Researcher: The target is a DUF2187 domain-containing protein from Loigolactobacillus.

Target sequence: MAQSNHTAPEENEQSRRFTAGDQVQITKEQGIPDCIGTITKKYVNSALVKLEAGGKITPKIMEEINGRYVVSYRHLQKVQSEPENA

Starting nanobody, numbered sequentially along the chain: QVQLQESGGGLVQAGGSLRLSCAASGSISSDSWMTWYRQAPGKQREWVATMEGDGGKEYASSVEGRFTLSRDNAKNTVYLQMNSLKPEDTAVYYCNLFQNLVRYWGQGTQVTVSS

This is the structural model for those sequences.
């Protein structure tokens, strides 16, 4: 029987606003320009975001950071997409 | 809201040229991003080029030197001039607008480059 130990810490209010798979805009994050990405993993105060190439996220930058960046929730905003046409 | 309409696709022989247009209906913010993507059958959608609101232009390495972005603000239209086309450029090309935390997609236009 598993011990009566600690569960994972309860998500804070900012963390609850996001779910893995969400598209997000990153703004005001040191080390990278403003860009769009997709959350792949959540941490307590931050998320791992897979960045989209494009704009100021050039192929060179994508290679340097291996396409992913850890970003505080305070620098994320959800992006809404209109439905894609076929 | 904004709707996008791509045009200018078609069939062209290798070495030829096409100009794609992405016309936007509605208000376009000066700090928006207009992006071209393409998707060939069986492949993932690929970033091609981005026009930023400040006039910045960025290109994927596979098209740099051959494709050129331009914009006509009076017509709310971004153009992708595609020169020296190769069979590898064959794909459906999609226009995307990102502004005010919303992404808008066009319907796509087919580009086919025959050898």
């Amino acid at each position: 029987m598993a011990q009566s130990n600690h569960t994972a810490p309860e998500e804070n209010e900012q963390s609850r606003r996001f779910t893995a798979g969400d598209q997000v805009q990153i703004t005001k994050e040191q080390g990278i320009p403003d860009c769009i990405g997709t959350i792949t993993k959540k941490y307590v105060n931050s998320a791992l975001v897979k960045l989209e190439a494009g704009g100021k996220i050039t192929p060179k930058i994508m290679e340097e950071i291996n396409g992913r960046y850890v970003v505080s929730y305070r620098h994320l905003q959800k992006v809404q997409s209109e439905p894609e046409n076929a | 809201q904004v709707q996008l309409q791509e045009s200018g696709g078609g069939l062209v022989q290798a070495g030829g040229s096409l100009r794609l247009s992405c016309a936007a209906s509605g208000s376009i913010s000066s700090d928006s991003w207009m992006t071209w993507y393409r998707q060939a059958p069986g492949k993932q959608r690929e970033w091609v080029a981005t026009m930023e609101g400040d006039g910045g232009k960025e290109y994927a390495s596979s098209v740099e030197g051959r494709f050129t972005l331009s914009r006509d603000n009076a017509k709310n239209t971004v153009y992708l001039q595609m020169n020296s086309l190769k069979p590898e450029d064959t794909a459906v090309y999609y226009c995307n607008l990102f502004q005010n935390l919303v992404r808008y997609w066009g319907q796509g236009t087919q580009v086919t480059v025959s050898s």

Modeller: All structures and effects here are computed predictions, with no laboratory measurement behind them.

Researcher: The first candidate combines Thr50Ala and Glu58Pro in CDR2 with Arg103Lys in CDR3. Thr50 and Glu58 touch target Gly55, with Thr50 hydrogen-bonding to its backbone. Arg103 lies against target Ile36, Val79 and Ser81, salt-bridges to Glu52, and pairs backbones with Gln80 and Glu82. What happens?

Modeller: Binding is predicted to weaken sharply, and no reliable pose emerges. Alanine lacks threonine's hydroxyl, proline constrains the backbone and lysine has less reach than arginine, but their effects can't be separated.

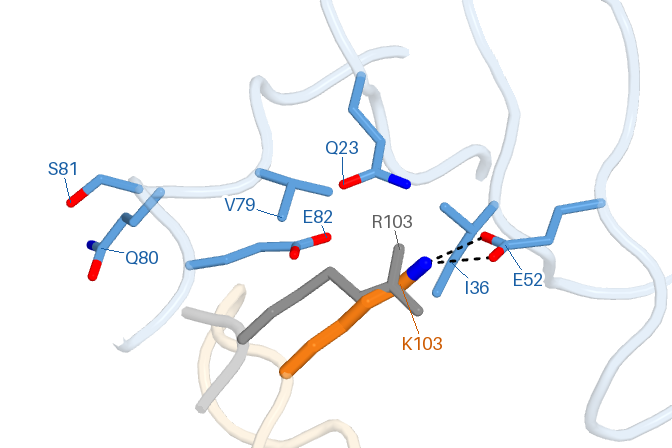
Arg103Lys near target Ile36, Glu52 and Val79, with the old side chain gray, the new one orange and target residues blue. Each close-up shows one of several predicted models, with close polar atoms joined by dashes; only those that persist from model to model count as bonds in the text.

Researcher: What about Thr35Met in CDR1 with Glu52Asp and Gly56Thr in CDR2? The binder's Glu52 salt-bridges to target Lys56 and hydrogen-bonds to its backbone. The other two make no lasting contact.

Modeller: That is a predicted gain, and it becomes the current lead. Asp52 keeps the salt bridge, while Met35 grazes target Gly55 and Thr56 grazes Lys56. The binder's Trp33 gains contact with Gly55, though Glu58 and Val102 loosen their contacts. The fit around this target loop may improve, but no single swap can take credit.

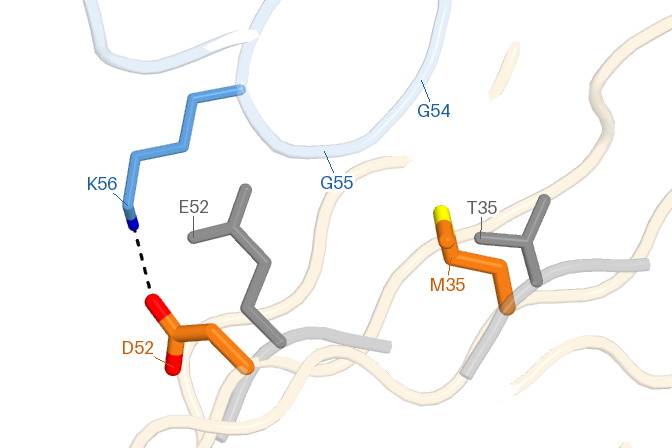
Glu52Asp and Thr35Met beside target Gly54, Gly55 and Lys56.

Researcher: On that lead, how do Thr50Arg, Leu101Ala and Arg103Gly fare? Thr50 and Arg103 hold much the same partners as before. Leu101, in CDR3, rests on target Gln25 and Gln77 and pairs backbones with Gln80.

Modeller: The calculation strongly disfavors them and finds no dependable pose. Stripping two CDR3 side chains probably removes packing, and arginine may crowd target Gly55.

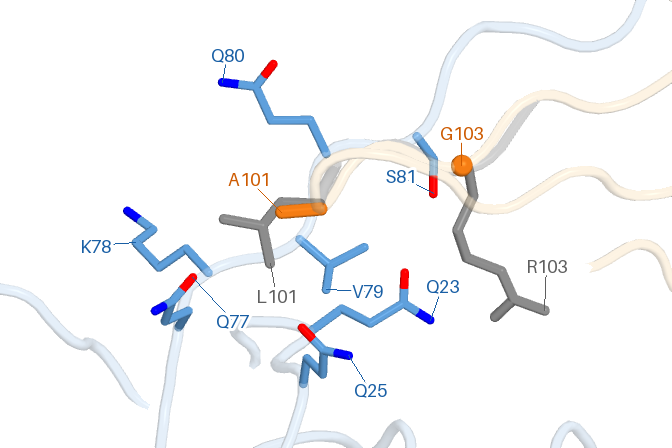
Arg103Gly and Leu101Ala, laid onto the earlier pose, near target Gln25, Gln77 and Val79.

Researcher: And Arg103Leu alone, replacing the residue that covers target Ile36 and Val79 and bridges to Glu52?

Modeller: A large predicted loss, with the binder's placement uncertain. Leucine can't form the salt bridge, which this particular lead may depend on.

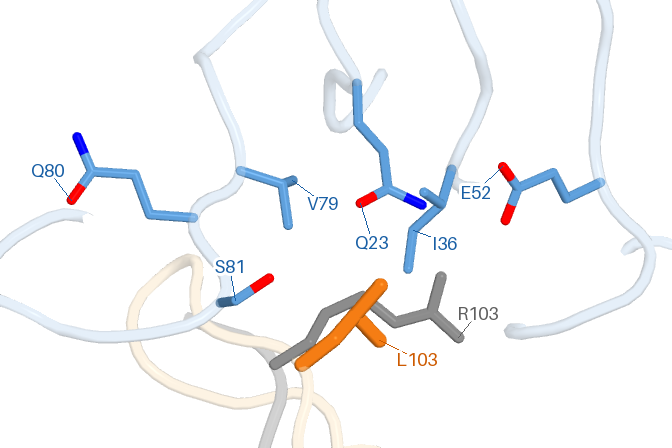
Arg103Leu beside target Ile36, Glu52 and Val79.

Researcher: Next are Trp33Ala, Asp52Ile and Leu101Trp. Trp33, in CDR1, contacts target Asp34, Ile36 and Gly55; Asp52 pairs with Lys56; Leu101 sits on Gln25 and Gln77.

Modeller: Together they are expected to hurt badly, leaving no credible pose. Lost aromatic surface, a lost charge pair and extra bulk at 101 could each contribute.

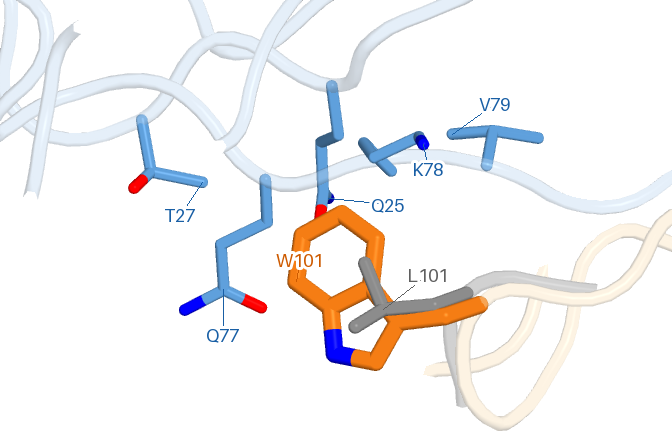
Leu101Trp, laid onto the earlier pose, near target Gln25 and Gln77.

Researcher: What does Leu101Phe do by itself against those two target glutamines?

Modeller: It is predicted to weaken binding greatly, and the complex is unresolved. A rigid ring may fit poorly where branched leucine sits.

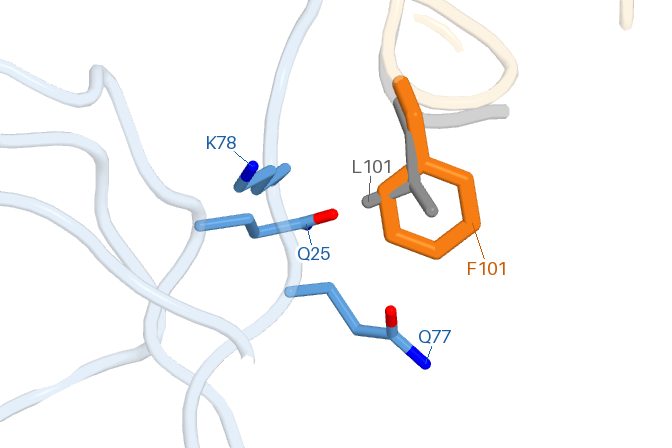
Leu101Phe beside target Gln25, Gln77 and Lys78.

Researcher: Take Phe98Arg, Leu101Pro and Arg103Phe, all in CDR3. Phe98 lies on target Gln25, Ile36 and Val79, while the other two pair with the backbone around Gln80.

Modeller: This set is heavily disfavored by the calculation, with no trustworthy pose. Arginine brings charge to a largely nonpolar patch, and proline lacks the amide hydrogen used in backbone pairing. Either could matter, as could the change at 103.

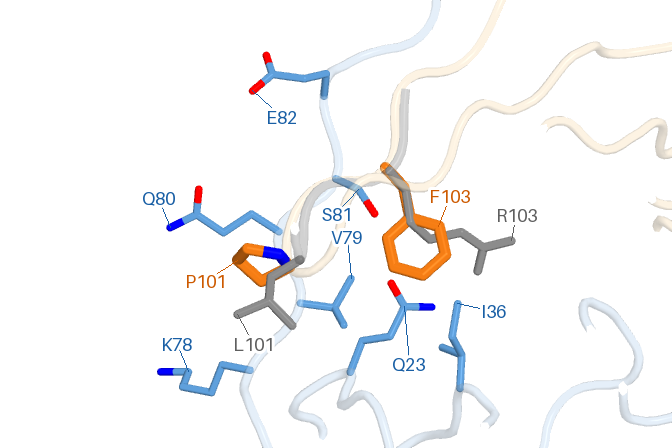
Arg103Phe and Leu101Pro, laid onto the earlier pose, near target Ile36, Val79 and Gln80.

Researcher: And Phe98Pro alone, at that patch of target Gln25, Ile36 and Val79?

Modeller: The predicted loss is severe, and the binder finds no settled position. Proline probably covers too little of the patch and may distort CDR3.

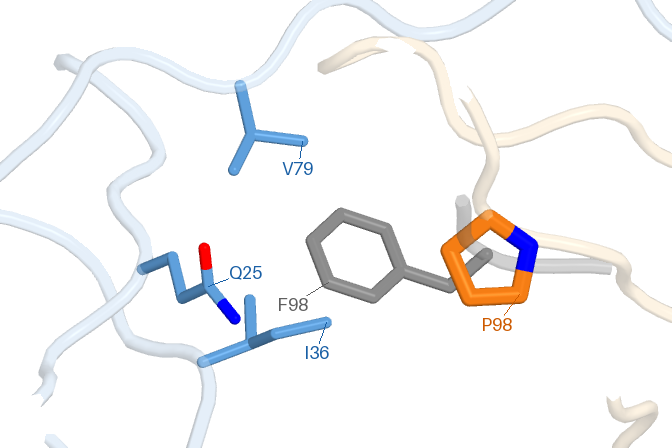
Phe98Pro, laid onto the earlier pose, near target Gln25, Ile36 and Val79.

Researcher: How about Phe98Thr, Arg103Asn and Tyr104Lys? Phe98 and Arg103 share target Ile36 and Val79, and Tyr104 leans on Glu82.

Modeller: They are expected to hurt greatly, and no convincing pose appears. Short polar residues plausibly leave Ile36 and Val79 uncovered, though the lysine's part is unknown.

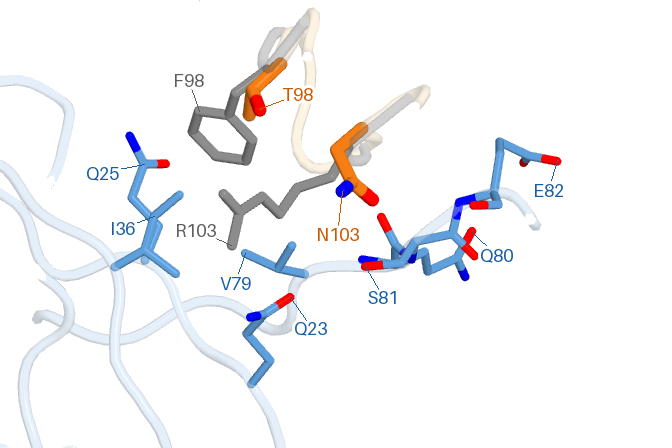
Arg103Asn and Phe98Thr, laid onto the earlier pose, near target Gln25, Ile36 and Val79.

Researcher: Consider Thr50His, Thr56Arg and Phe98Leu. Thr50 hydrogen-bonds to target Gly55, Thr56 brushes Lys56, and Phe98 covers its usual patch.

Modeller: The calculation disfavors this candidate. Leu98 keeps phenylalanine's partners, but His50 touches Gly55 without the hydrogen bond, and Trp33 loses Gly55. Arg56 also puts positive charge near target Lys56, so repulsion may contribute.

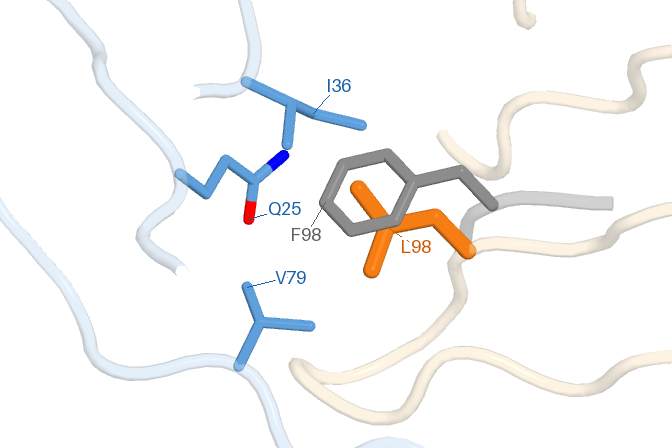
Phe98Leu against target Gln25, Ile36 and Val79.

Researcher: Leucine 101 rests on target Gln25 and Gln77, both polar. What about Leu101Asn?

Modeller: Binding is predicted to weaken drastically, without a reliable pose. Leucine's nonpolar contact may be worth more here than an amide's potential hydrogen bonds.

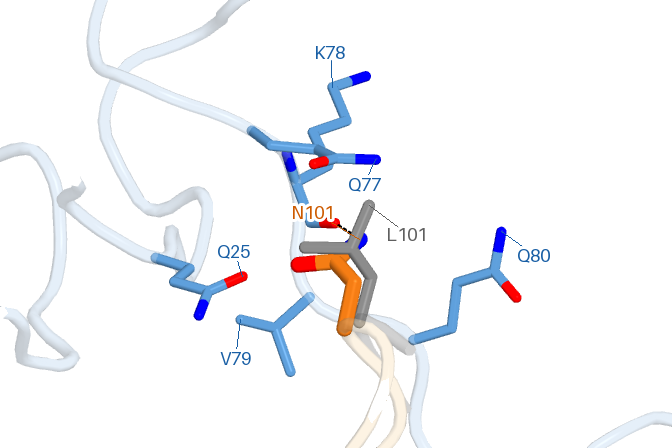
Leu101Asn near target Gln25, Gln77 and Gln80.

Researcher: And Trp33Lys, replacing the ring on target Asp34, Ile36 and Gly55?

Modeller: A predicted loss. Lys33 holds no lasting contact, even with the acidic Asp34. CDR2 picks up contacts, including a salt bridge from binder Asp54 to target Lys56, but these apparently don't make up for the ring.

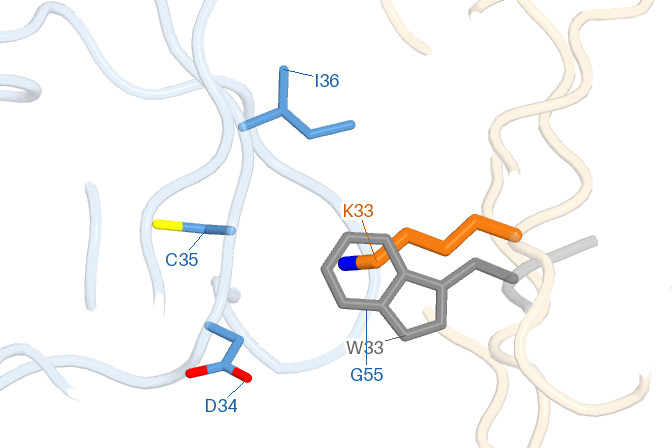
Trp33Lys near target Asp34, Cys35, Ile36 and Gly55.

Researcher: What does Leu101His do in leucine's place on target Gln25 and Gln77?

Modeller: It is expected to hurt. Histidine hydrogen-bonds to both glutamines and keeps the backbone pairing, and binder Val102 regains target Gln80. Those contacts don't explain the loss, although leucine's packing on Gln25 is gone.

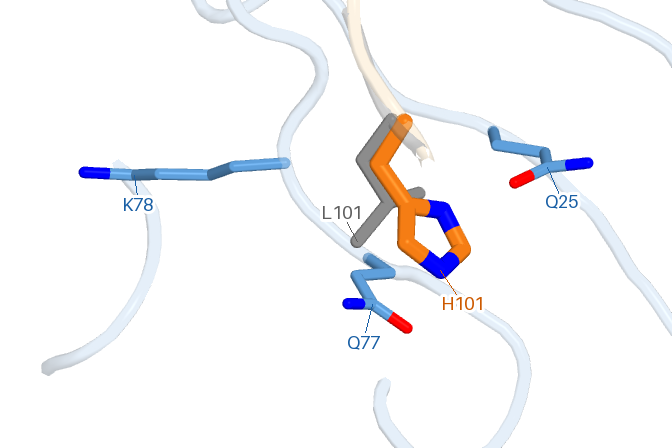
Leu101His beside target Gln25, Gln77 and Lys78.

Researcher: How does Thr56Tyr fare, where threonine only skims target Lys56?

Modeller: The calculation strongly disfavors it and yields no firm pose. So light a contact explains little, but a large ring might crowd the target loop.

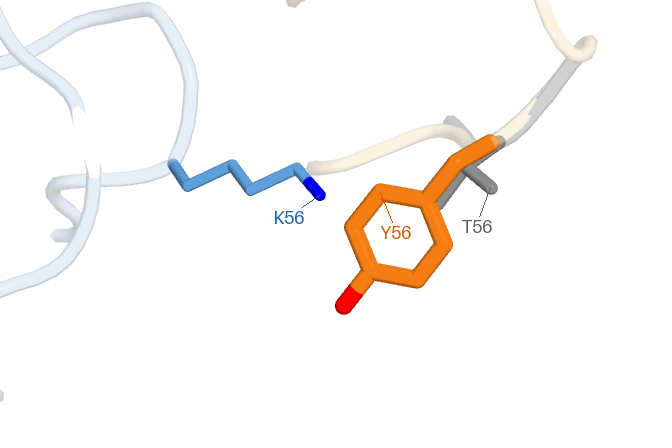
Thr56Tyr beside target Lys56.

Researcher: And Glu58Gly? That CDR2 glutamate now just grazes target Gly55 and Thr58.

Modeller: It is predicted to strengthen binding and joins the current lead. Gly58 hardly touches Gly55, but its neighbors shift. Binder Asp54 salt-bridges to target Lys56, Asp52 meets Gly55, and Thr50 gains contact with Gly54 while losing its hydrogen bond to Gly55. Trp33 draws away from Ile36 and Gly55. Removing the side chain may let CDR2 settle differently.

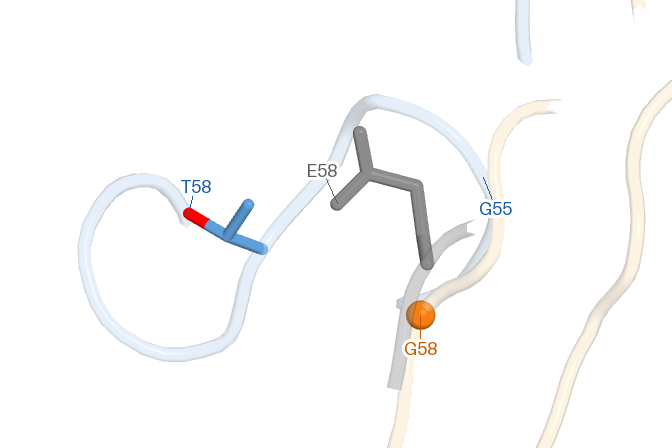
Glu58Gly near target Gly55 and Thr58.

Researcher: From there, take Trp33Ile, Arg103Gln and Tyr104Arg. Trp33 now only brushes target Asp34, Cys35 and Gly54. Arg103 bridges to Glu52 and contacts Val79 and Ser81, while Tyr104 rests on Glu82.

Modeller: A steep predicted loss, with no dependable pose. Two aromatic rings and a salt bridge go at once, so the cause is unclear.

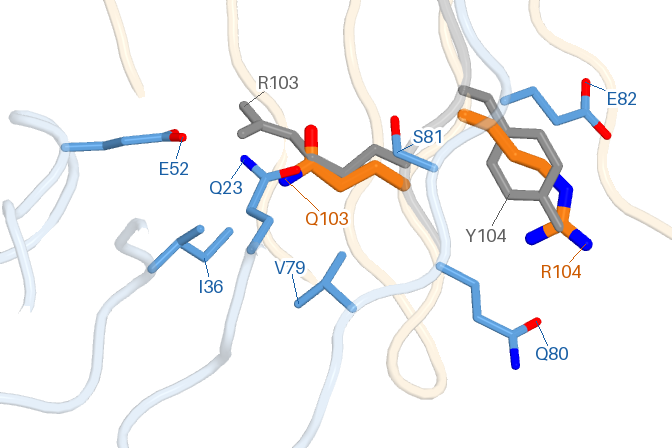
Arg103Gln and Tyr104Arg near target Glu52, Val79 and Glu82.

Researcher: What about Arg103Leu on this lead, where arginine still bridges to target Glu52 and touches Val79 and Ser81?

Modeller: This time it is expected to help, and it is carried forward. Leu103 nestles against target Ile36, Val79 and Ser81 and keeps the backbone pairing with Gln80 and Glu82. Binder Trp33 settles onto Asp34, Cys35 and Ile36, although Tyr37 loses its hydrogen bond to target Glu52 and Thr50 loses Gly54. Only Glu58Gly separates this from the earlier Arg103Leu candidate. Perhaps the rearranged CDR2 lets nonpolar packing replace the salt bridge.

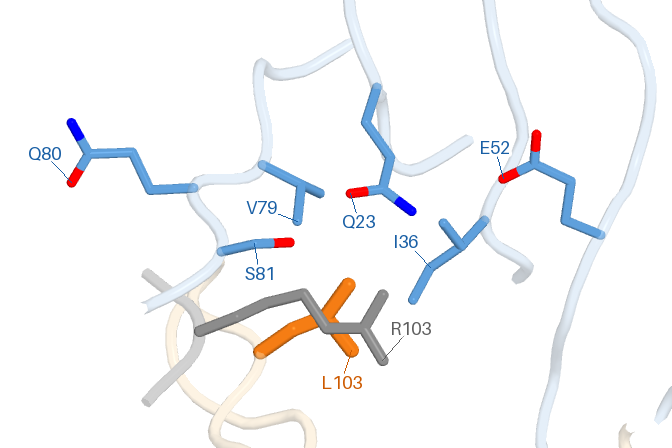
Arg103Leu against target Ile36, Val79 and Ser81, with Glu52 also drawn.

Researcher: And Phe98Val, where the ring covers target Gln25, Ile36 and Val79?

Modeller: Predicted binding weakens sharply, and the pose becomes uncertain. Valine is nonpolar but probably too short to span the patch.

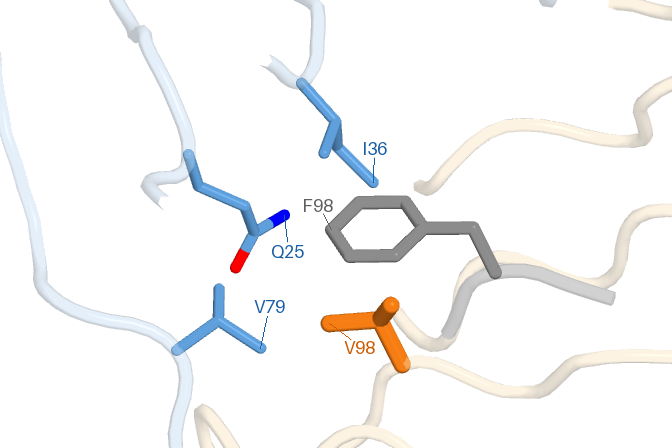
Phe98Val near target Gln25, Ile36 and Val79.

Researcher: Which design comes out best overall?

Modeller: The one carrying Thr35Met, Glu52Asp, Gly56Thr, Glu58Gly and Arg103Leu. Its modelled interface is confident, and it shows a large predicted gain over the start.

Final sequence: QVQLQESGGGLVQAGGSLRLSCAASGSISSDSWMMWYRQAPGKQREWVATMDGDGTKGYASSVEGRFTLSRDNAKNTVYLQMNSLKPEDTAVYYCNLFQNLVLYWGQGTQVTVSS

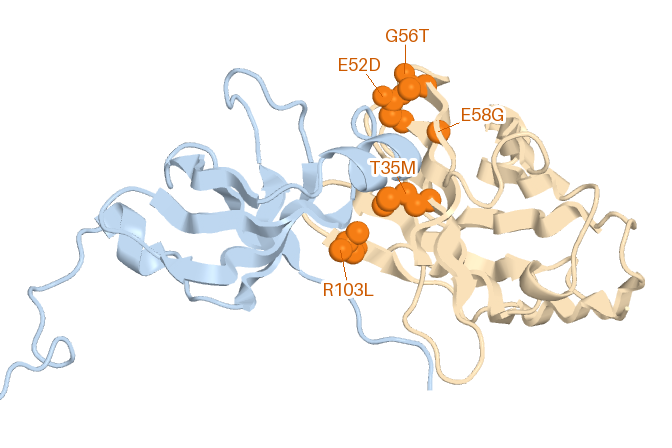
The final complex, with the target pale blue, the binder pale orange and side chains that differ from the start as orange spheres.

Researcher: So what does this target want from a binder?

Modeller: The predictions favor nonpolar cover over target Ile36 and Val79, supplied by Phe98, Leu103 and Trp33. They also favor leucine at 101, with the backbones of 101 and 103 paired to target Gln80 and Glu82.

At the target's Gly54 to Lys56 loop, they favor compact CDR2 residues: glycine at 58, threonines at 50 and 56, and aspartates at 52 and 54 facing Lys56. Framework contacts, untested by swaps, complete the final model, with Trp47 reaching target Pro59 and Met62, and Glu64 bridging to Lys60.

The calculation argues against valine or proline at 98, aromatic or polar replacements at 101, lysine at 33, and bulk or, less certainly, positive charge at 56. Leucine at 103 is favored only alongside Gly58, so a swap needs judging in the design that will carry it.